The target was toxin ParE1/3/4 from Falsiroseomonas, or possibly one domain of it. The site spanned the side of a helix, parts of a second helix and a strand near the N-terminus.

Target sequence: MLRLRFFPAAIADLVDTRAYVADHRPASAGPLVDRLIDRVRLLADHPDAGERLPRLGPGVRRLTEAPYVILYRTTAEEVQVLRILHGARRITRRALPPG

Starting binder, a 63-residue minibinder: MEEAFKNLKKKSLEELIELIKKYSSDGETYDIFKNEMDKVEGDDEKAKEIARIFLEIIEESNQ

Co-folded model of the target and the binder:
Amino acid sequence: MLRLRFFPAAIADLVDTRAYVADHRPASAGPLVDRLIDRVRLLADHPDAGERLPRLGPGVRRLTEAPYVILYRTTAEEVQVLRILHGARRITRRALPPG
Amino acid sequence: MEEAFKNLKKKSLEELIELIKKYSSDGETYDIFKNEMDKVEGDDEKAKEIARIFLEIIEESNQ
């Protein structure tokens, strides 16, 4: 079981997602965040669950919780949650946090 | 730590902030939290929701 690490950009993504959904569908915002964190929690036990995205870098994968995509990277020591993005957004190297 | 993280929905904003201060392992997480709190100044319910997100993240990061 690998350690989970949320990068600052992923934390900001969760907060922004919560705020966006709360403004449009207030009752849905809490359950959505809960689902996203639960999907991330899965990665500690199953770091290979997501689809490989080698064009974005070594170990980079994505895991879907529609309509959101969890972008993460595995190392020998940890699962690094890099971004949590709406699935309509284009994912590029610029979407990755530094490091 | 598990007992401190129970019943987060019943805690006041001040209580949630104190837990974040106590359990943040570095200053970066707390600085991000402060920046997000500034965006929702004056809306206690949104502020509490943000604080609860941070505490869940801190709990998962400290497993």

On the target, Phe6, Pro8, Ile11, Leu14, Val15, Val33 and Ile37 formed a hydrophobic surface, bordered by charged Asp16, Arg18, Asp23, Asp34 and Arg41. The binder met it with its second and third helices. All structures and outcomes here were computed, not measured. Every change was made in the binder, on the best design so far, called the current lead; at first this was the starting design.

## Mutant 1: positions 36 and 56

With valine in place of Glu36 and isoleucine in place of Glu56, the predicted interface was likely on a par with the current lead's. The glutamates had sat near like charges, the target's Asp16 and Asp34, and both repulsions disappeared. Ile56 kept the contact with the target's Ile37, but the short Val36 only grazed Val15, so lost packing may have offset the relief. Neither change was kept.

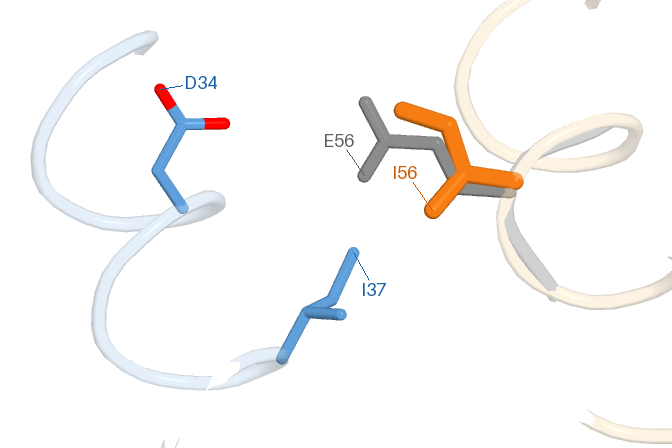
Isoleucine in place of Glu56 near Asp34 and Ile37, with the old side chain gray, the new one orange and target residues blue. These views use one predicted model apiece and draw its polar contacts as dashes; only those that persist from model to model count as bonds in the text.

## Mutant 2: positions 50 and 57

Tyrosine in place of Ile50, with leucine in place of Ile57, appeared to compromise predicted binding. In the third helix, Ile50 had rested on the target's Val15, and Ile57 on Phe6, Ile11 and Leu14. The mutant could not be placed reliably on the target. Either the bulky ring or leucine's different branching might have spoiled the fit, and both were dropped.

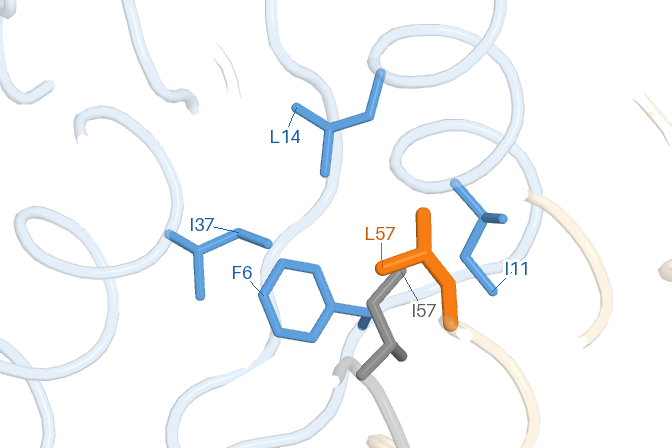
Leucine in place of Ile57, with the target's Phe6, Ile11, Leu14 and Ile37.

## Mutant 3: positions 36 and 49

The mutant with aspartate in place of both Glu36 and Glu49 behaved in the model as a weaker binder. Glu36 had lain against the target's Val15, while Glu49 had leaned on Arg18 and formed a salt bridge with it. Aspartate keeps the charge but is one carbon shorter, which may have put these contacts out of reach. The binding geometry was left uncertain, and the lead stayed.

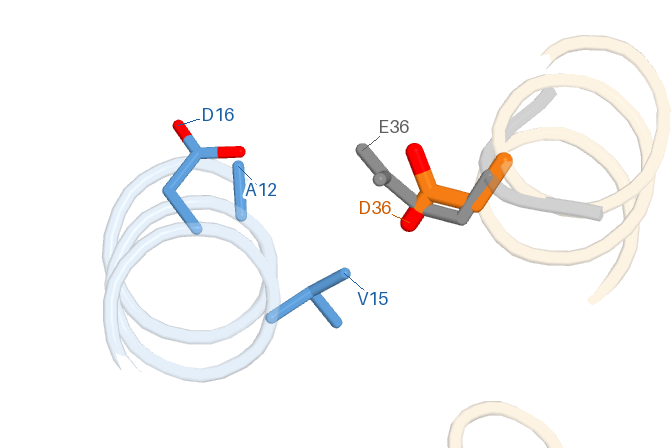
Aspartate in place of Glu36, with the target's Ala12, Val15 and Asp16.

## Mutant 4: positions 32 and 61

Leucine in place of Ile32 and alanine in place of Ser61 gave a predicted interface about as good as the current lead's. Leu32, in the second helix, kept the contact with the target's Pro8 and also reached Ile11. Ser61 had brushed Leu4 and Phe6 on the target's strand, and Ala61 was just as loosely engaged, with Arg3 and Leu4. The extra packing brought no evident gain, and the pair was set aside.

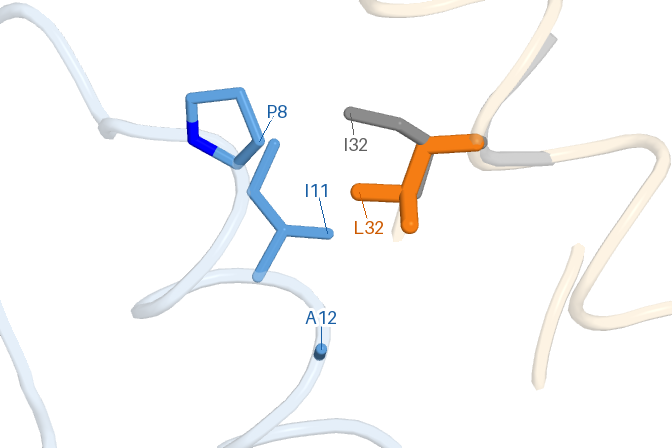
Leucine in place of Ile32, with the target's Pro8, Ile11 and Ala12.

## Mutant 5: position 50

Leucine in place of Ile50 appeared to weaken predicted binding. The model no longer settled on a clear arrangement of the complex. Since the two residues match in size and are both hydrophobic, shape probably mattered: isoleucine branches next to the backbone, and may fit the target's Val15 in a way that neither leucine nor tyrosine can. Ile50 was retained.

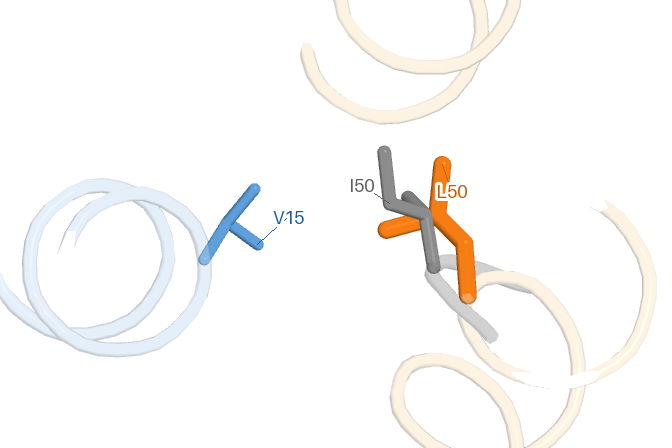
Leucine in place of Ile50, with the target's Val15.

## Mutant 6: positions 57 and 61

With methionine in place of Ile57 and arginine in place of Ser61, the mutant was modelled as a poorer binder. Both new side chains were longer, one where Ile57 had met the target's Phe6, Ile11 and Leu14, the other where Ser61 had skimmed the strand. Crowding was plausible, but there was no trustworthy structure to confirm it or to separate the changes. Both were discarded.

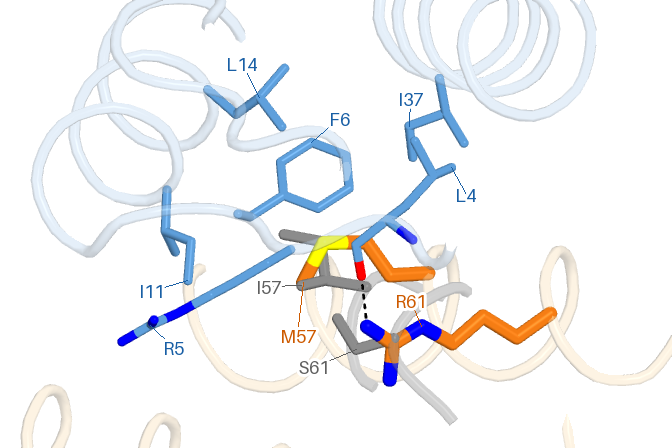
Methionine in place of Ile57 and arginine in place of Ser61, with target residues including Leu4, Arg5, Phe6 and Ile11.

## Mutant 7: position 36

For aspartate in place of Glu36 alone, the predicted interface was likely worse than the current lead's. Its placement was again uncertain, so this change could do harm without Asp49. Aspartate presumably kept the repulsion from the target's Asp16 while offering Val15 less carbon to rest on, and it also suits helices less well. It was not adopted.

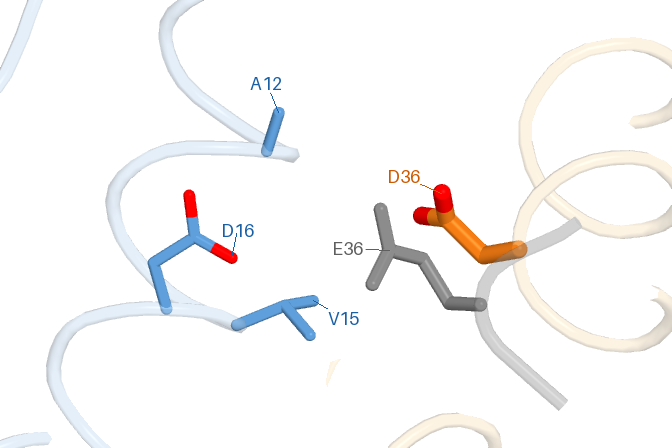
Aspartate in place of Glu36, beside the target's Ala12, Val15 and Asp16.

## Mutant 8: positions 57 and 60

Alanine in place of Ile57, with lysine in place of Glu60, appeared neutral for predicted binding. Ala57 still touched the target's Phe6 and Ile11 but lost Leu14. Lys60 turned a salt bridge with Arg41 into a meeting of like charges, yet added packing on Phe6 and Ile37. The binder's Ser61 also gained a hydrogen bond to the backbone of Phe6. Gains and losses may have cancelled, and the lead was unchanged.

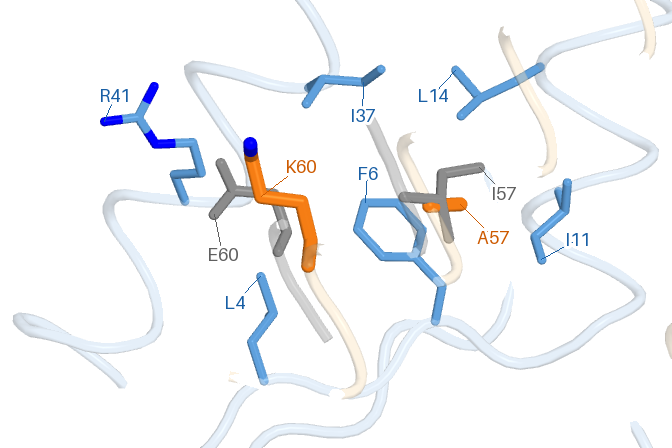
Alanine in place of Ile57 and lysine in place of Glu60, with target residues including Phe6, Ile11, Ile37 and Arg41.

## Mutant 9: positions 53 and 56

The mutant with leucine in place of Ile53 and tyrosine in place of Glu56 was computed to bind about as well as the current lead. Ile53 had contacted the target's Leu14, Arg18 and Val33, whereas Leu53 met only Val15, which the binder's Ile50 no longer reached. Tyr56 stayed on Ile37 and removed the repulsion from Asp34, perhaps making up for the thinner packing. Neither was carried forward.

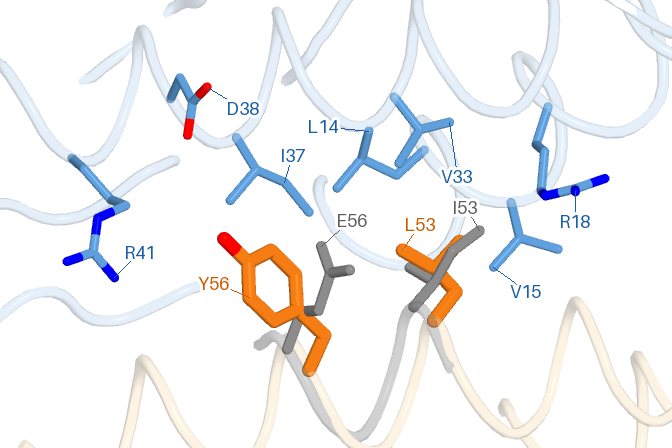
Leucine in place of Ile53 and tyrosine in place of Glu56, with target residues including Leu14, Val15, Arg18 and Ile37.

## Mutant 10: positions 36 and 57

With lysine in place of Glu36 and threonine in place of Ile57, the predicted interface was far better than the current lead's. Lys36 replaced the repulsion from the target's Asp16 with a salt bridge, and its carbon chain lay across Ala12 and Val15. The smaller Thr57 held Phe6 and Ile11 but gave up Leu14.

The binder's Glu60 now reached Phe6, and Ser61 hydrogen-bonded to that residue's backbone. The same bond had appeared with Ala57, suggesting that a small residue here let the helix end settle against the strand. The credit could not be divided, and both changes entered the new lead.

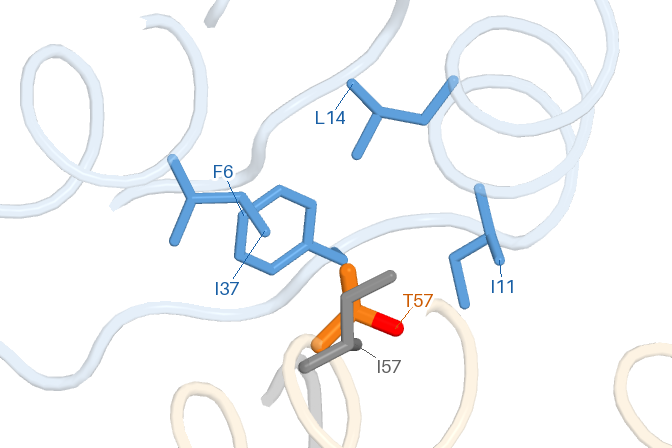
Threonine in place of Ile57, with the target's Phe6, Ile11, Leu14 and Ile37.

## Mutant 11: positions 56 and 57

Methionine in place of Glu56, with aspartate in place of Thr57, appeared to compromise predicted binding severely. No dependable model of the complex emerged. Aspartate was the likelier cause, since it would put a charge against the target's hydrophobic Phe6 and Ile11, and earlier mutants had tolerated uncharged residues at 56, beside Ile37. Neither change was tested alone or kept.

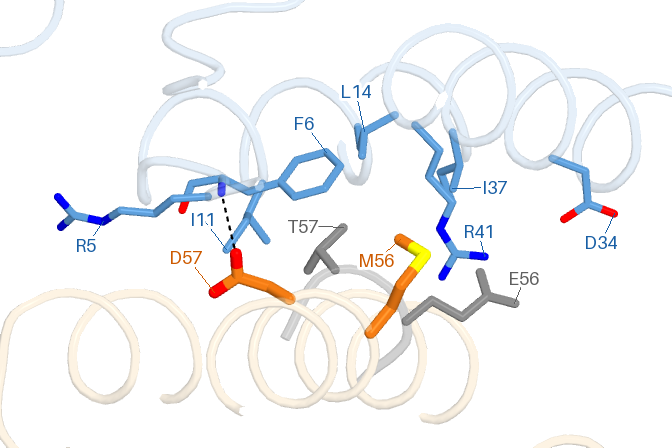
Methionine in place of Glu56 and aspartate in place of Thr57, with target residues including Phe6, Ile11, Asp34 and Ile37.

## Mutant 12: position 60

The mutant with leucine in place of Glu60 behaved in the model as an improved binder. Leu60 lay against the target's Phe6 and Arg41, as the glutamate had, but could not form its salt bridge. A hydrophobic side chain evidently suited the aromatic ring and the arginine's carbon stem better. In this design, which became the lead, the binder's Glu56 paired with Arg41, possibly softening the loss.

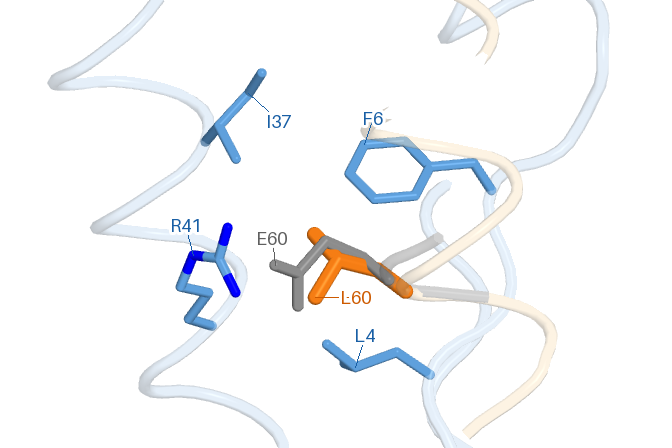
Leucine in place of Glu60, with the target's Leu4, Phe6, Ile37 and Arg41.

## Mutant 13: position 57

For methionine in place of Thr57, the predicted interface was far worse than the current lead's. Met57 touched more of the target, adding Leu14 and Ile37 to Phe6 and Ile11. However, the binder's Ile53 lost Val33, and Glu56 moved away from both Asp34 and its salt-bridge partner Arg41. The long side chain seemed to wedge the helix out of position, so Thr57 stayed.

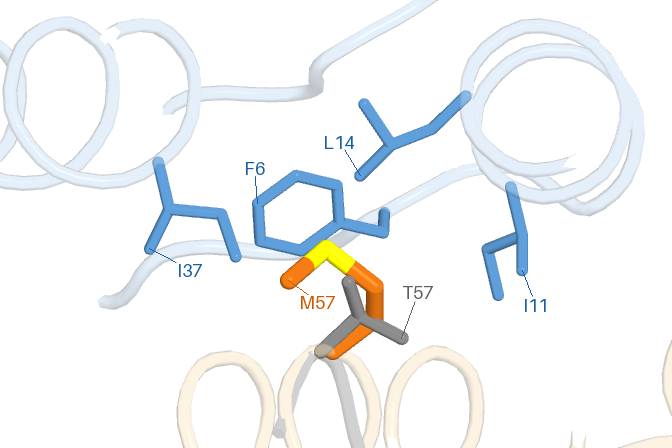
Methionine in place of Thr57, with the target's Phe6, Ile11, Leu14 and Ile37.

## Mutant 14: positions 36 and 57

Glutamate in place of Lys36, with alanine in place of Thr57, appeared to reduce predicted binding. Glu36 lost the contact with the target's Ala12 and again faced Asp16 with a like charge. Ala57 kept threonine's partners, Phe6 and Ile11. Elsewhere, the binder's Leu60 gained Leu4 and Glu56 lost its bridge to Arg41. The charge reversal was the more obvious explanation, though it was not isolated. The lead stood.

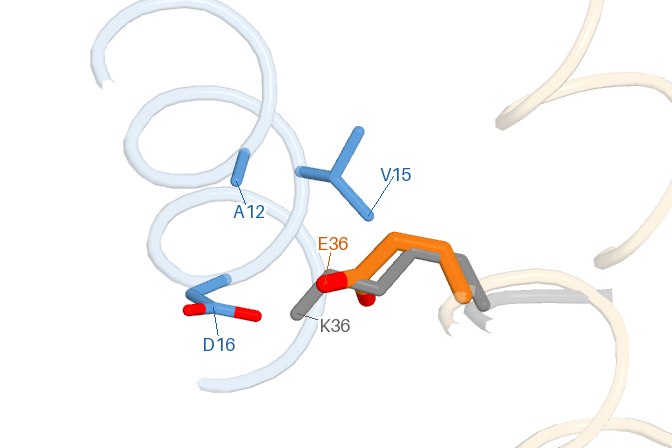
Glutamate in place of Lys36, with the target's Ala12, Val15 and Asp16.

## Mutant 15: positions 36 and 63

With proline in place of Lys36 and leucine in place of Gln63, the mutant was modelled as a much weaker binder. Pro36 lost the target's Asp16 and Ala12 and hardly reached Val15; proline also tends to disrupt helices. The terminal residue merely traded a glancing contact with Arg3 for one with Arg41. Again Leu60 gained Leu4 and Glu56 lost its bridge to Arg41. Proline probably did most of the damage, and both changes were dropped.

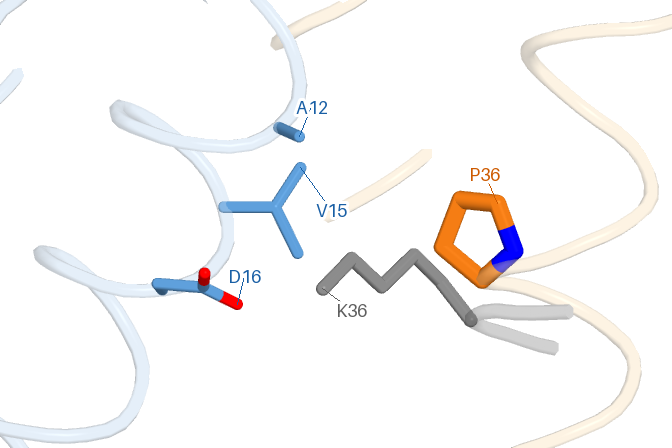
Proline in place of Lys36, with the target's Ala12, Val15 and Asp16.

## Mutant 16: positions 56 and 61

Lysine in place of Glu56 and alanine in place of Ser61 gave a predicted interface likely equal to the current lead's. Lys56 remained on the target's Ile37 and swapped the bridge to Arg41 for one to Asp34, ending that repulsion. Ala61, lacking a hydroxyl, lost the hydrogen bond to Phe6 and only brushed Leu4, which Leu60 now contacted. Better charge pairing may have balanced the lost bond. Neither change was retained.

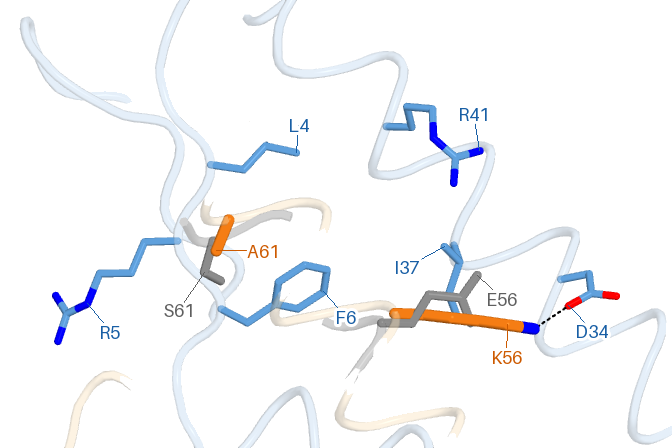
Lysine in place of Glu56 and alanine in place of Ser61, with target residues including Leu4, Phe6, Asp34 and Arg41.

## Mutant 17: positions 57 and 60

Leucine in place of Thr57, with glutamine in place of Leu60, appeared to cut predicted binding sharply. Like methionine, Leu57 spread onto the target's Leu14 and Ile37, while the binder's Ile53 lost Val33 and Glu56 lost its bridge to Arg41. The polar Gln60 kept Phe6 but no longer rested on Arg41. The repeated pattern suggested excess bulk at 57, though glutamine may have contributed. The lead was kept.

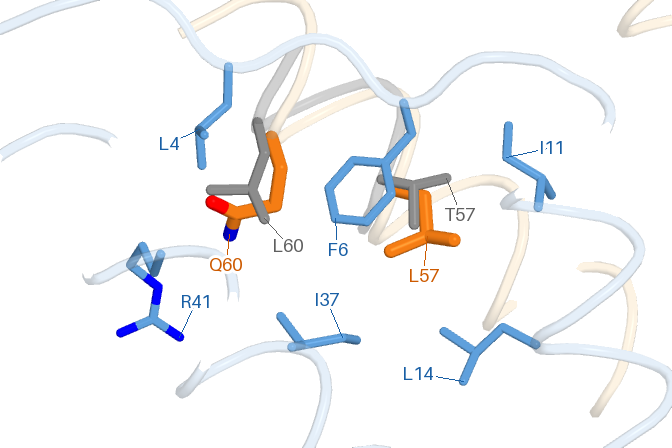
Leucine in place of Thr57 and glutamine in place of Leu60, with target residues including Phe6, Leu14, Ile37 and Arg41.

## Mutant 18: positions 1 and 47

The mutant with arginine in place of Met1 and glutamine in place of Ala47 behaved in the model as a better binder. Neither the N-terminal residue nor position 47, in the third helix, held a lasting contact with the target before or after, so contacts did not explain the gain. Both changes were carried forward.

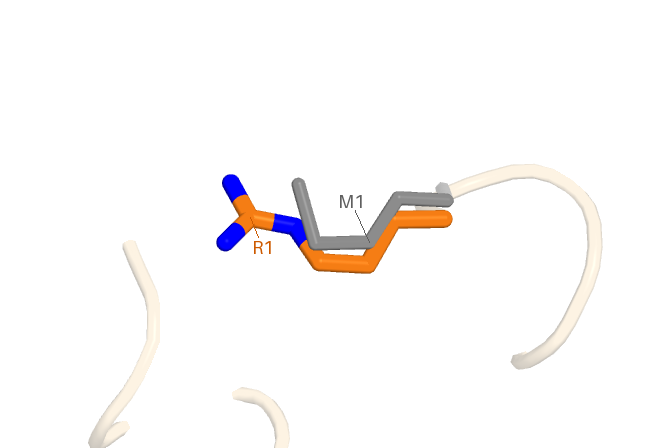
Arginine in place of Met1, with no target residue close enough to be drawn.

## The final design

Mutant 18 was the best overall, with a confidently modelled interface and predicted binding far better than the starting design's. It carried Arg1, Lys36, Gln47, Thr57 and Leu60.

Final sequence: REEAFKNLKKKSLEELIELIKKYSSDGETYDIFKNKMDKVEGDDEKQKEIARIFLETIELSNQ

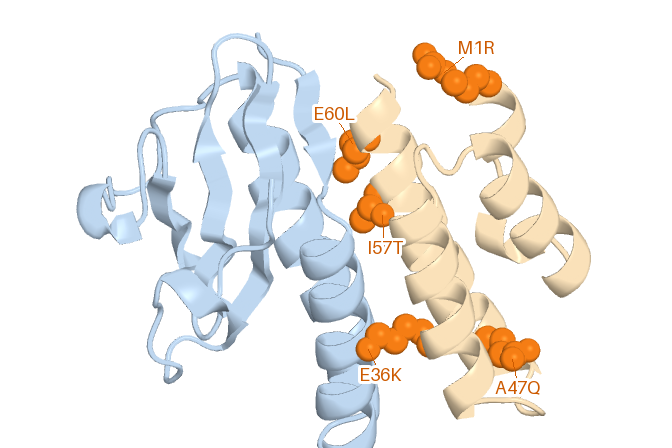
The final complex, with the target pale blue, the binder pale orange and the side chains that differ from the start as orange spheres.

## What the predictions favored

The predictions favored hydrophobic cover along the target's first helix: the binder's Ile32 on Pro8, Ile50 on Val15, Phe54 on Ile11 and Val15, and Ile53 on Leu14, Val15, Arg18 and Val33. At position 50, even leucine was a poor substitute. Around this core, they favored a long, positive side chain at 36, covering Ala12 and Val15 and pairing with Asp16. Glu49 supplied a salt bridge to Arg18, though it was never varied alone.

Toward the target's strand, the preferred combination was a small, uncharged residue at 57 against Phe6 and Ile11, with leucine at 60 against Phe6 and Arg41. Ser61 added a hydrogen bond to the target's backbone, although a mutant lacking it held level. Position 56, on Ile37, seemed to accept varied side chains.

The predictions argued against acidic residues or proline at 36, and against methionine, leucine or aspartate at 57, though of these only Asp36 and Met57 were tested alone. Extra contacts at 57 counted for little when neighboring residues lost theirs.